The target is the acyl carrier protein from Lysinibacillus: MDNNIYEKILNILQEIRPDINFTSSEGLISNEILDSFDVITIISLIMEEFLIKIDVDDITPEYFDSVTNIVTLVQKNINHG

The starting nanobody, numbered sequentially along its chain rather than by an antibody scheme: QVQLQESGGGLVQPGGSLRLSCAASGSIFSNDVVGWYRQAPGKQREPVAISLGEVITAYAEPVKGRFTISRDNAQNKVYLQMNSLKPEDTAVYYCWLLNARTGRESWGQGTQVTVSS

Folding the sequences together gives this model.
């Protein structure tokens, strides 16, 4: 996992939800830690931070269920750019 | 900084409808999020509806199917169509914008919606 991408994503998450310790949290969607408003805000900041577009079909609970999965989604879209 | 100004609030009977409007003082960029929050007396401000572009939207569960967020791209305006209003919808409604480049939020002054017989 690219530590630079991971750290940038972690910073985005902490800005949106400073009440959550994302380094120790799992099941962000499946345990209802993040809601739909959080997810849309995360997508907005990620697309701008990494200068990528995220296909609406890739906006799935599975991709947003962990920091690692969010990193995977970002890496997928950087490599296609 | 973008300034936001709401209009369209008022007093309405249960089951009625209102359309809120929000005018932005400048451009809303493609990755920016726009939306509506509300704050009822004695409660914390809560999100109601947000939009990223025209397609990606989220709604608070109590308003799903009754409220619709939309945007007029030519005029940099955001709307909230509120149908089947209930007394529980009584609140000050705030227009909100998240600038994706800076992470800065902008808030309107709020418009009062009162649903009462």
């Amino acid at each position: 996992m690219d530590n630079n991408i991971y750290e940038k994503i972690l910073n985005i998450l902490q800005e949106i939800r400073p009440d959550i310790n994302f380094t120790s949290s799992e099941g962000l969607i499946s345990n209802e830690i993040l809601d739909s408003f959080d997810v849309i805000t995360i997508i907005s900041l990620i697309m701008e931070e990494f200068l990528i577009k995220i296909d609406v079909d890739d906006i799935t609970p599975e991709y947003f269920d962990s920091v690692t999965n969010i990193v995977t989604l970002v890496q997928k879209n950087i490599n296609h750019g | 900084q973008v300034q936001l100004q709401e209009s369209g609030g008022g007093l309405v009977q249960p089951g009625g409808s209102l359309r809120l409007s929000c005018a932005a003082s400048g451009s809303i960029f493609s990755n920016d999020v726009v939306g509506w929050y509300r704050q009822a007396p004695g409660k914390q401000r809560e999100p109601v509806a947000i939009s990223l572009g025209e397609v990606i939207t989220a709604y608070a569960e109590p308003v799903k199917g009754r409220f619709t967020i939309s945007r007029d791209n030519a005029q940099n305006k955001v709307y909230l169509q509120m149908n089947s209003l209930k007394p529980e919808d009584t609140a000050v409604y705030y227009c909100w914008l998240l600038n994706a480049r800076t992470g800065r939020e902008s808030w309107g002054q709020g418009t009062q919606v009162t649903v009462s017989s």

Every structure and binding effect described here is computed, and none has been measured.

Would you expect I56L+T57R to push the binder's predicted affinity up or down?

Result: Up, and the pair becomes the running best. Both positions are in CDR2. I56 lies against the target's I40, V56 and I59, and leucine keeps I40 and I59 while trading V56 for I43. Position 57 only grazes target I40 as either threonine or arginine. Leucine's shape may suit this hydrophobic patch better, but the two replacements cannot be credited separately.

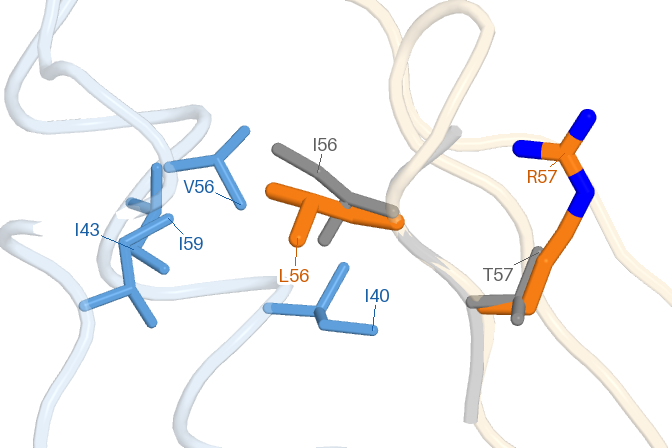
I56L+T57R beside target I40, I43, V56 and I59, with old side chains gray, new ones orange and target residues blue. Here and below, any dashes link polar atoms that lie close in one sampled model; the text goes by what most predictions agree on, which may be fewer bonds.

Would V33L count as an affinity-maturing change in the model?

Result: Yes, predicted affinity improves, and L33 is carried forward. In CDR1, valine reaches only target I40, while the longer leucine also covers T41 and S44. Binder A58 picks up I40 too. The broader coverage apparently outweighs two losses in CDR3: L98 leaves target L45, and R101 gives up its salt bridge to target E48.

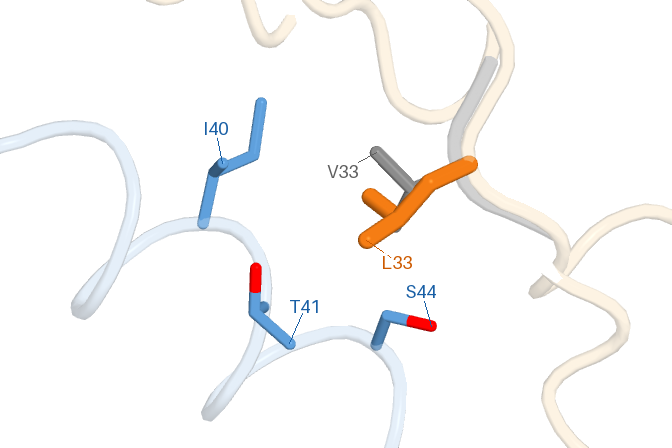
V33L with target I40, T41 and S44.

In which direction does I50H+R57H move predicted binding?

Result: Sharply downward. The binder's I50, in CDR2, rests on target F37 and I40, but histidine holds only F37. Binder L56 also loses target I43, while position 57 remains marginal. A polar ring is plausibly a poor substitute on this greasy surface, though H57 may share the blame.

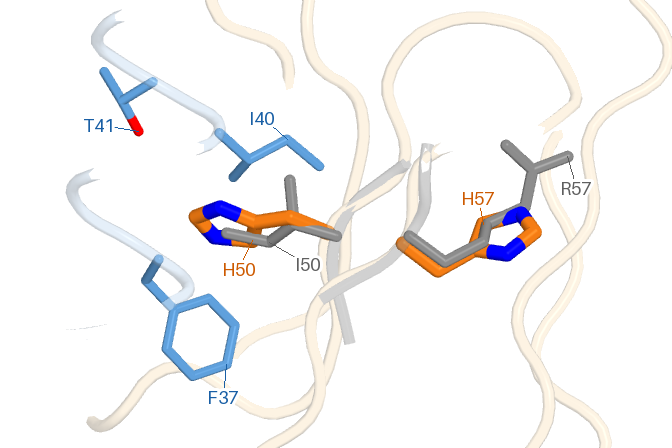
I50H+R57H near target F37, I40 and T41.

Is there any predicted binding benefit from L33H?

Result: None; it is a severe liability in the model. Leucine sits against target I40, T41 and S44, whereas the histidine variant has no reliable docked structure, so its contacts cannot be read. A rigid, polar ring may fit badly where aliphatic side chains are accepted.

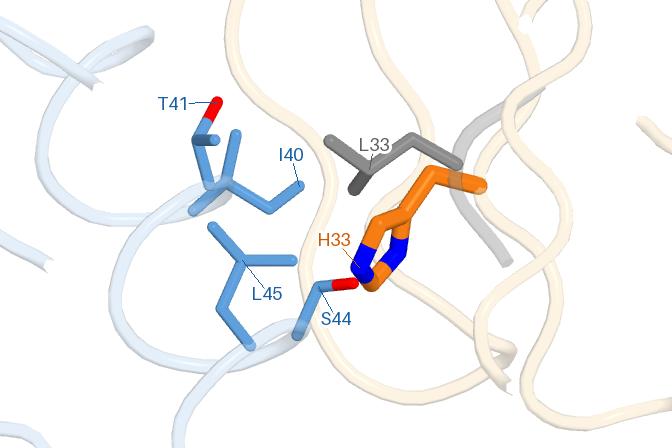
L33H laid onto the earlier design's pose, with target I40, T41, S44 and L45.

What is the expected binding outcome of Y59S+A100Y relative to the running best?

Result: Likely much impaired. The binder's Y59, in CDR2, only brushes target S36 and F37, and its A100, in CDR3, sits against target E48. With both replaced, the model cannot place the binder with confidence. Tyrosine may be too large for the alanine's space, but this pair does not isolate that effect.

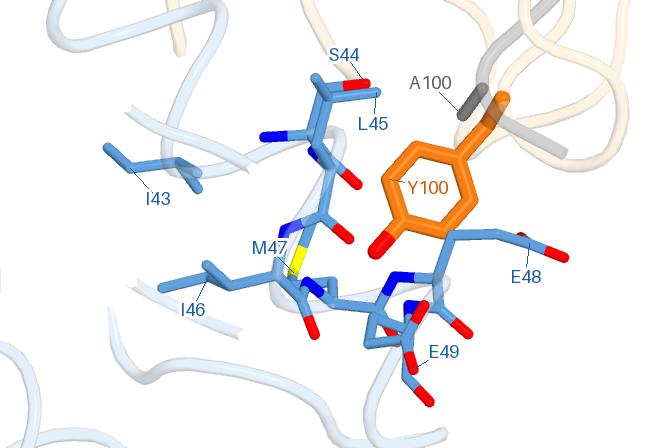
A100Y laid onto the earlier design's pose, with target residues I43 through E49.

Do you think N31S+I50V raises or lowers predicted affinity?

Result: It lowers it a great deal. The binder's N31, in CDR1, hydrogen-bonds to target E48, makes a backbone hydrogen bond with S44 and leans on M47. Serine keeps both bonds but loses M47, and V50 still meets target F37 and I40. Both side chains shrink, so looser packing is possible, although the modest contact changes do not fully explain the drop.

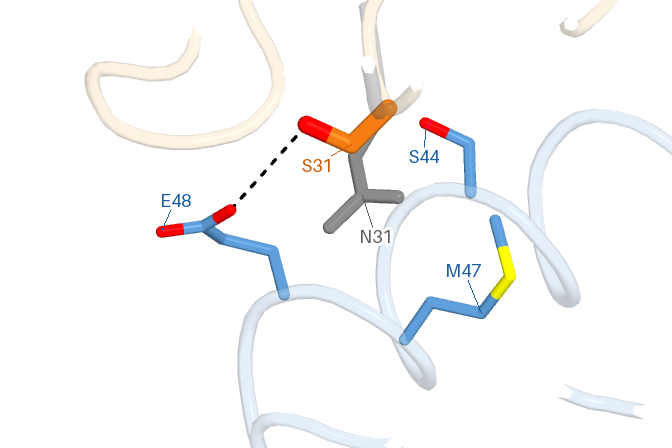
N31S with target S44, M47 and E48.

Would A100L be expected to mature affinity?

Result: No, it badly erodes predicted affinity. Alanine's methyl group fits against target E48, and leucine leaves the complex without a dependable pose. As the only replacement here, it suggests that position 100 has little spare room.

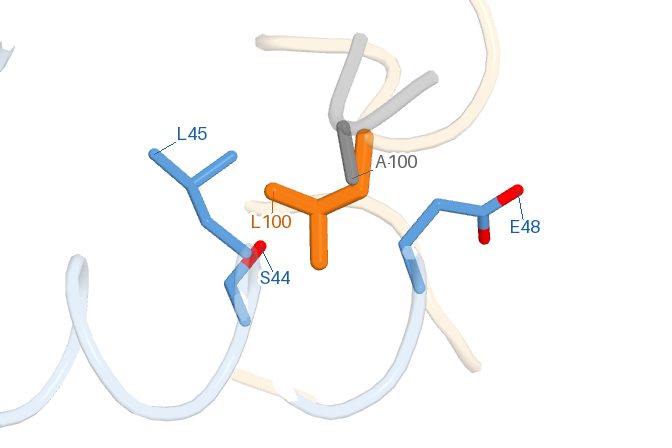
A100L laid onto the earlier design's pose, with target S44, L45 and E48.

Which way does D32M+Y59M push computed binding?

Result: Far downward. The binder's D32, in CDR1, has no stable contact with the target, and Y59 only skims target S36 and F37, yet the double methionine variant cannot be docked convincingly. The contacts do not explain this; either original residue might support the binder's own shape.

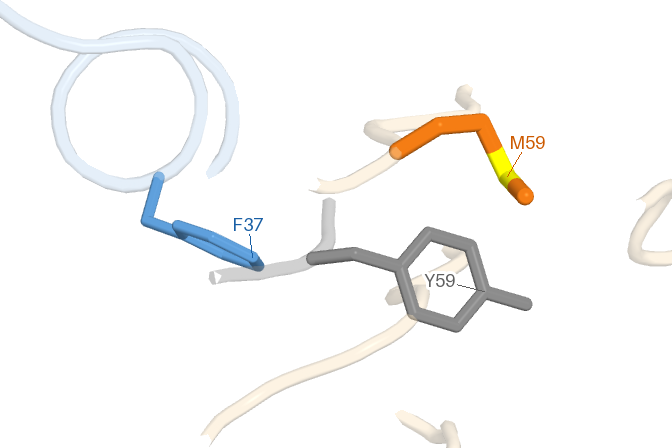
Y59M beside target F37.

Does A100N bring any modelled binding benefit?

Result: No, it carries a heavy predicted cost. Asparagine could in principle hydrogen-bond to target E48, which the alanine touches, but no trustworthy pose emerges. Since a polar side chain fares as poorly as leucine, size looks more important than polarity.

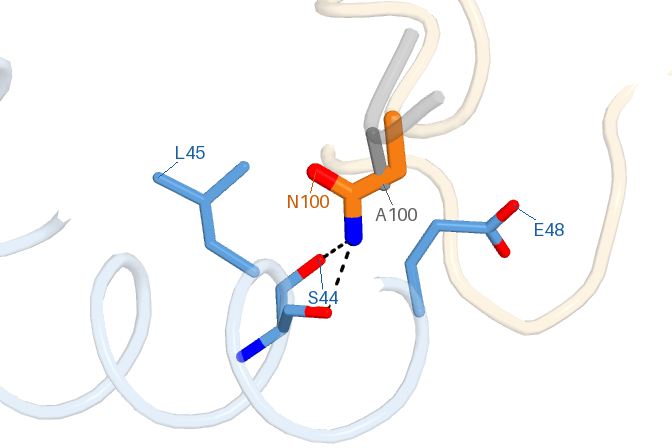
A100N with target S44, L45 and E48.

How is A100F expected to bind compared with the running best?

Result: Likely far more weakly. Phenylalanine puts a large ring in place of the methyl group next to target E48, and the binder's placement again becomes uncertain. Crowding remains the simplest inference.

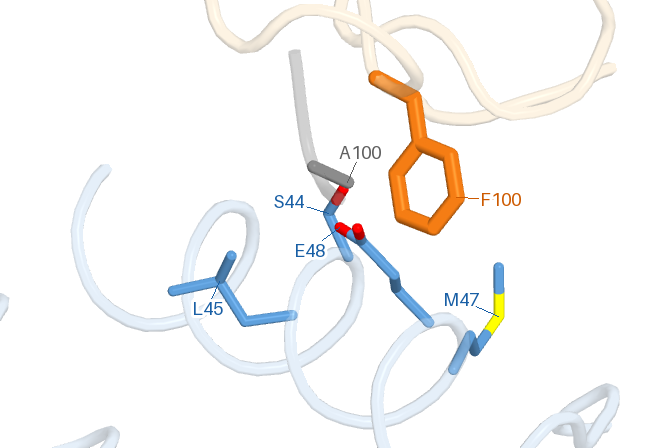
A100F with target S44, L45, M47 and E48.

What is your guess for G103R: predicted affinity up or down?

Result: Up, and this variant becomes the running best. Glycine at this CDR3 position makes no lasting contact. Arginine reaches across to lie against target E15 and L45 and forms salt bridges with E15 and E49. Its long hydrocarbon stem suits the leucine and its positive tip suits the glutamates, so the gain could come from packing, charge or both.

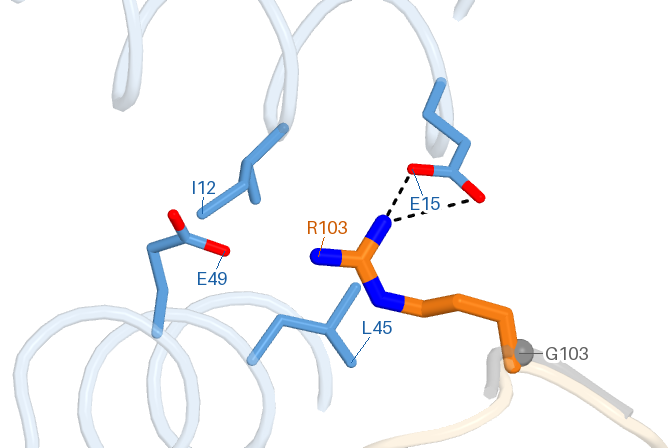
G103R with target I12, E15, L45 and E49.

Does the model treat L33V as an affinity-maturing change?

Result: No, predicted affinity stays about flat, and L33 is kept. Valine only grazes target I40, T41 and S44, where leucine sits firmly, and binder A58 loses I40. The contacts do not explain why this costs so little when V33L helped earlier. Leucine's advantage may depend on context, since R103 is now present.

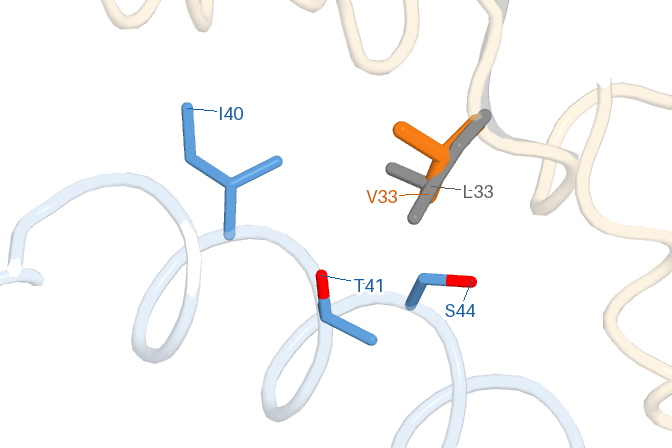
L33V with target I40, T41 and S44.

In which direction does N31A shift predicted binding?

Result: Steeply downward. The binder's asparagine nestles against target M47 and E48, hydrogen-bonds to E48 and bonds to S44 through the backbone. Alanine has neither the amide nor the reach, and the variant yields no credible pose. N31 appears to be an anchor, probably through both shape and hydrogen bonding.

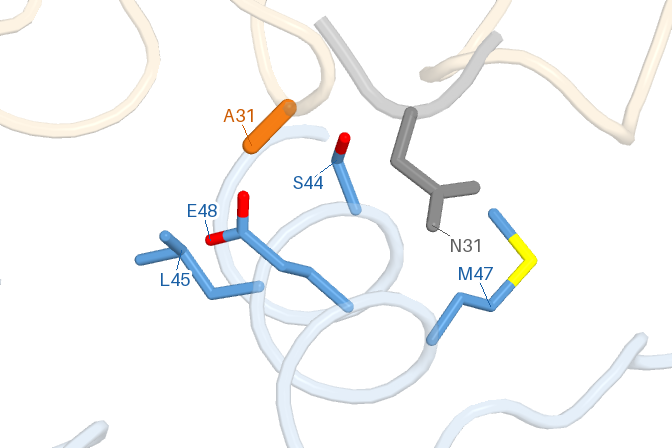
N31A with target S44, L45, M47 and E48.

Any predicted gain in binding from L52D+Y59W?

Result: None; the pair is a liability in the model. The binder's L52, in CDR2, spans target I40, I43, S44 and M47, while aspartate scarcely reaches I40. Tryptophan at 59 stays as peripheral as tyrosine. Binder A58 also loses target I40, and framework A60 loses target F37. A short, charged side chain on a largely hydrophobic patch is the likelier culprit, though it is not tested alone.

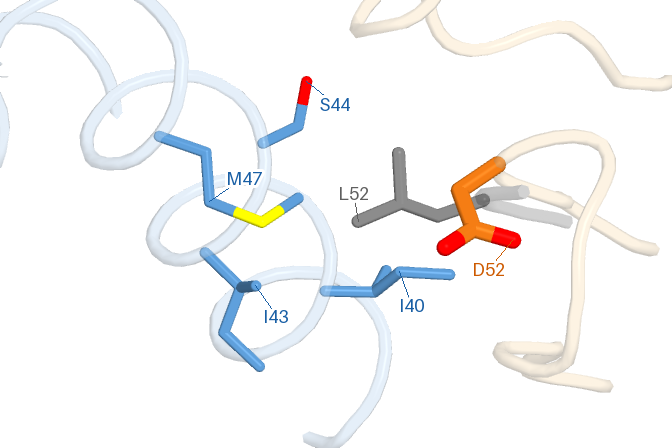
L52D with target I40, I43, S44 and M47.

Relative to the running best, what binding outcome is expected for A58N+R103Y?

Result: Likely severely impaired. In CDR2, A58 touches target S36, F37 and I40; asparagine adds a hydrogen bond to S36 but loses I40. Tyrosine at 103 still lies on target E15 and L45, without the salt bridges, and binder V55 parts from target V56. Either replacement could be responsible, and the new hydrogen bond does not rescue the pair.

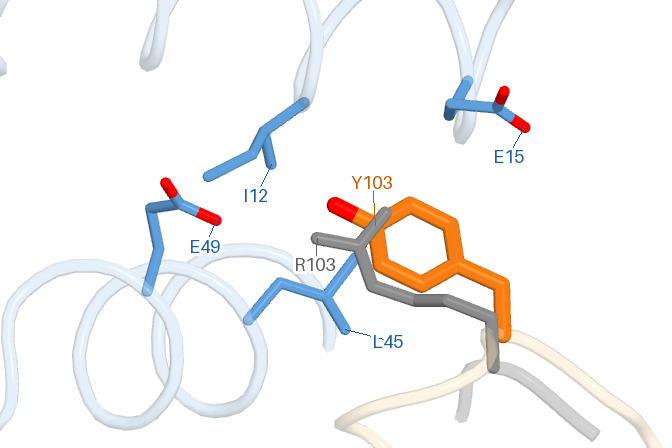
R103Y with target I12, E15, L45 and E49.

Would you say A100R sends predicted affinity up or down?

Result: Down, by a wide margin. Arginine keeps alanine's contact with target E48 and adds a salt bridge to it. However, binder N31 loses its hydrogen bond to E48 and its packing against both M47 and E48. The larger side chain seems to displace that anchor, in keeping with the poor showing of every other enlargement at position 100.

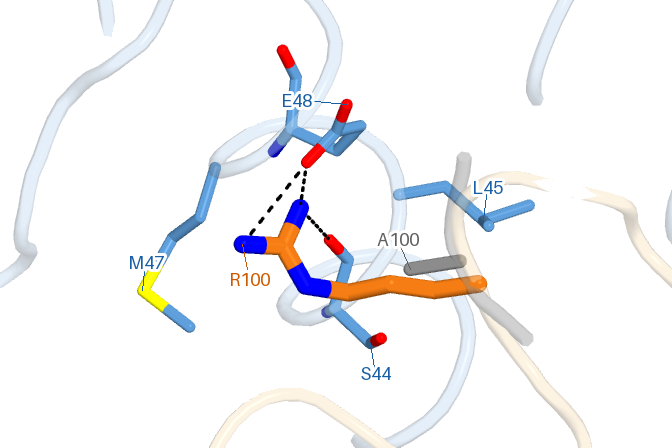
A100R with target S44, L45, M47 and E48.

Would R103L be considered affinity-maturing in these predictions?

Result: No, predicted affinity is about unchanged, and R103 stays. Leucine keeps the contacts with target E15 and L45 while giving up the salt bridges to E15 and E49. This suggests that covering the patch matters more than pairing charges. It also points toward N58 as the trouble in A58N+R103Y, though tyrosine's bulk cannot be ruled out.

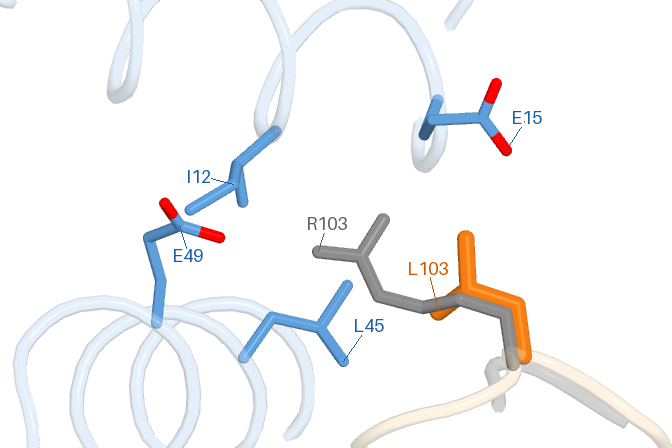
R103L with target I12, E15, L45 and E49.

The best design overall carries V33L+I56L+T57R+G103R. It has a confidently modelled interface and is predicted to bind far better than the starting nanobody.

Its sequence is: QVQLQESGGGLVQPGGSLRLSCAASGSIFSNDLVGWYRQAPGKQREPVAISLGEVLRAYAEPVKGRFTISRDNAQNKVYLQMNSLKPEDTAVYYCWLLNARTRRESWGQGTQVTVSS

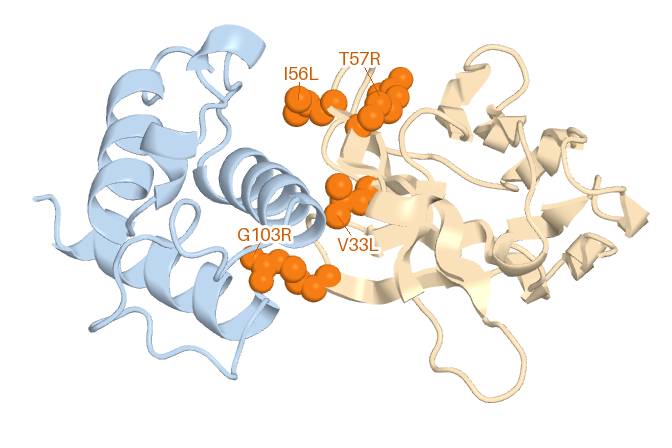
The whole final complex, with the target pale blue, the binder pale orange and side chains that differ from the start as orange spheres.

For this target, the predictions favor nonpolar coverage of the mostly helical surface formed by F37, I40, I43, M47, V56 and I59. The binder supplies it through CDR2 residues I50, L52, V55, L56 and A58, with framework P47 and A60 against target F37. Variants that include polar replacements at binder positions 50, 52 or 58 all fare worse, although each also carries a second change. Binder position 33 wants an aliphatic side chain: leucine, or valine once R103 is present, but not histidine.

Around target S44, M47 and E48, the predictions favor asparagine at binder position 31 and a small alanine at 100. At binder position 103, they favor a side chain that reaches target E15 and L45, with arginine and leucine doing about equally well. They argue against enlarging A100, shortening N31, or accepting a new salt bridge or hydrogen bond at the expense of existing packing.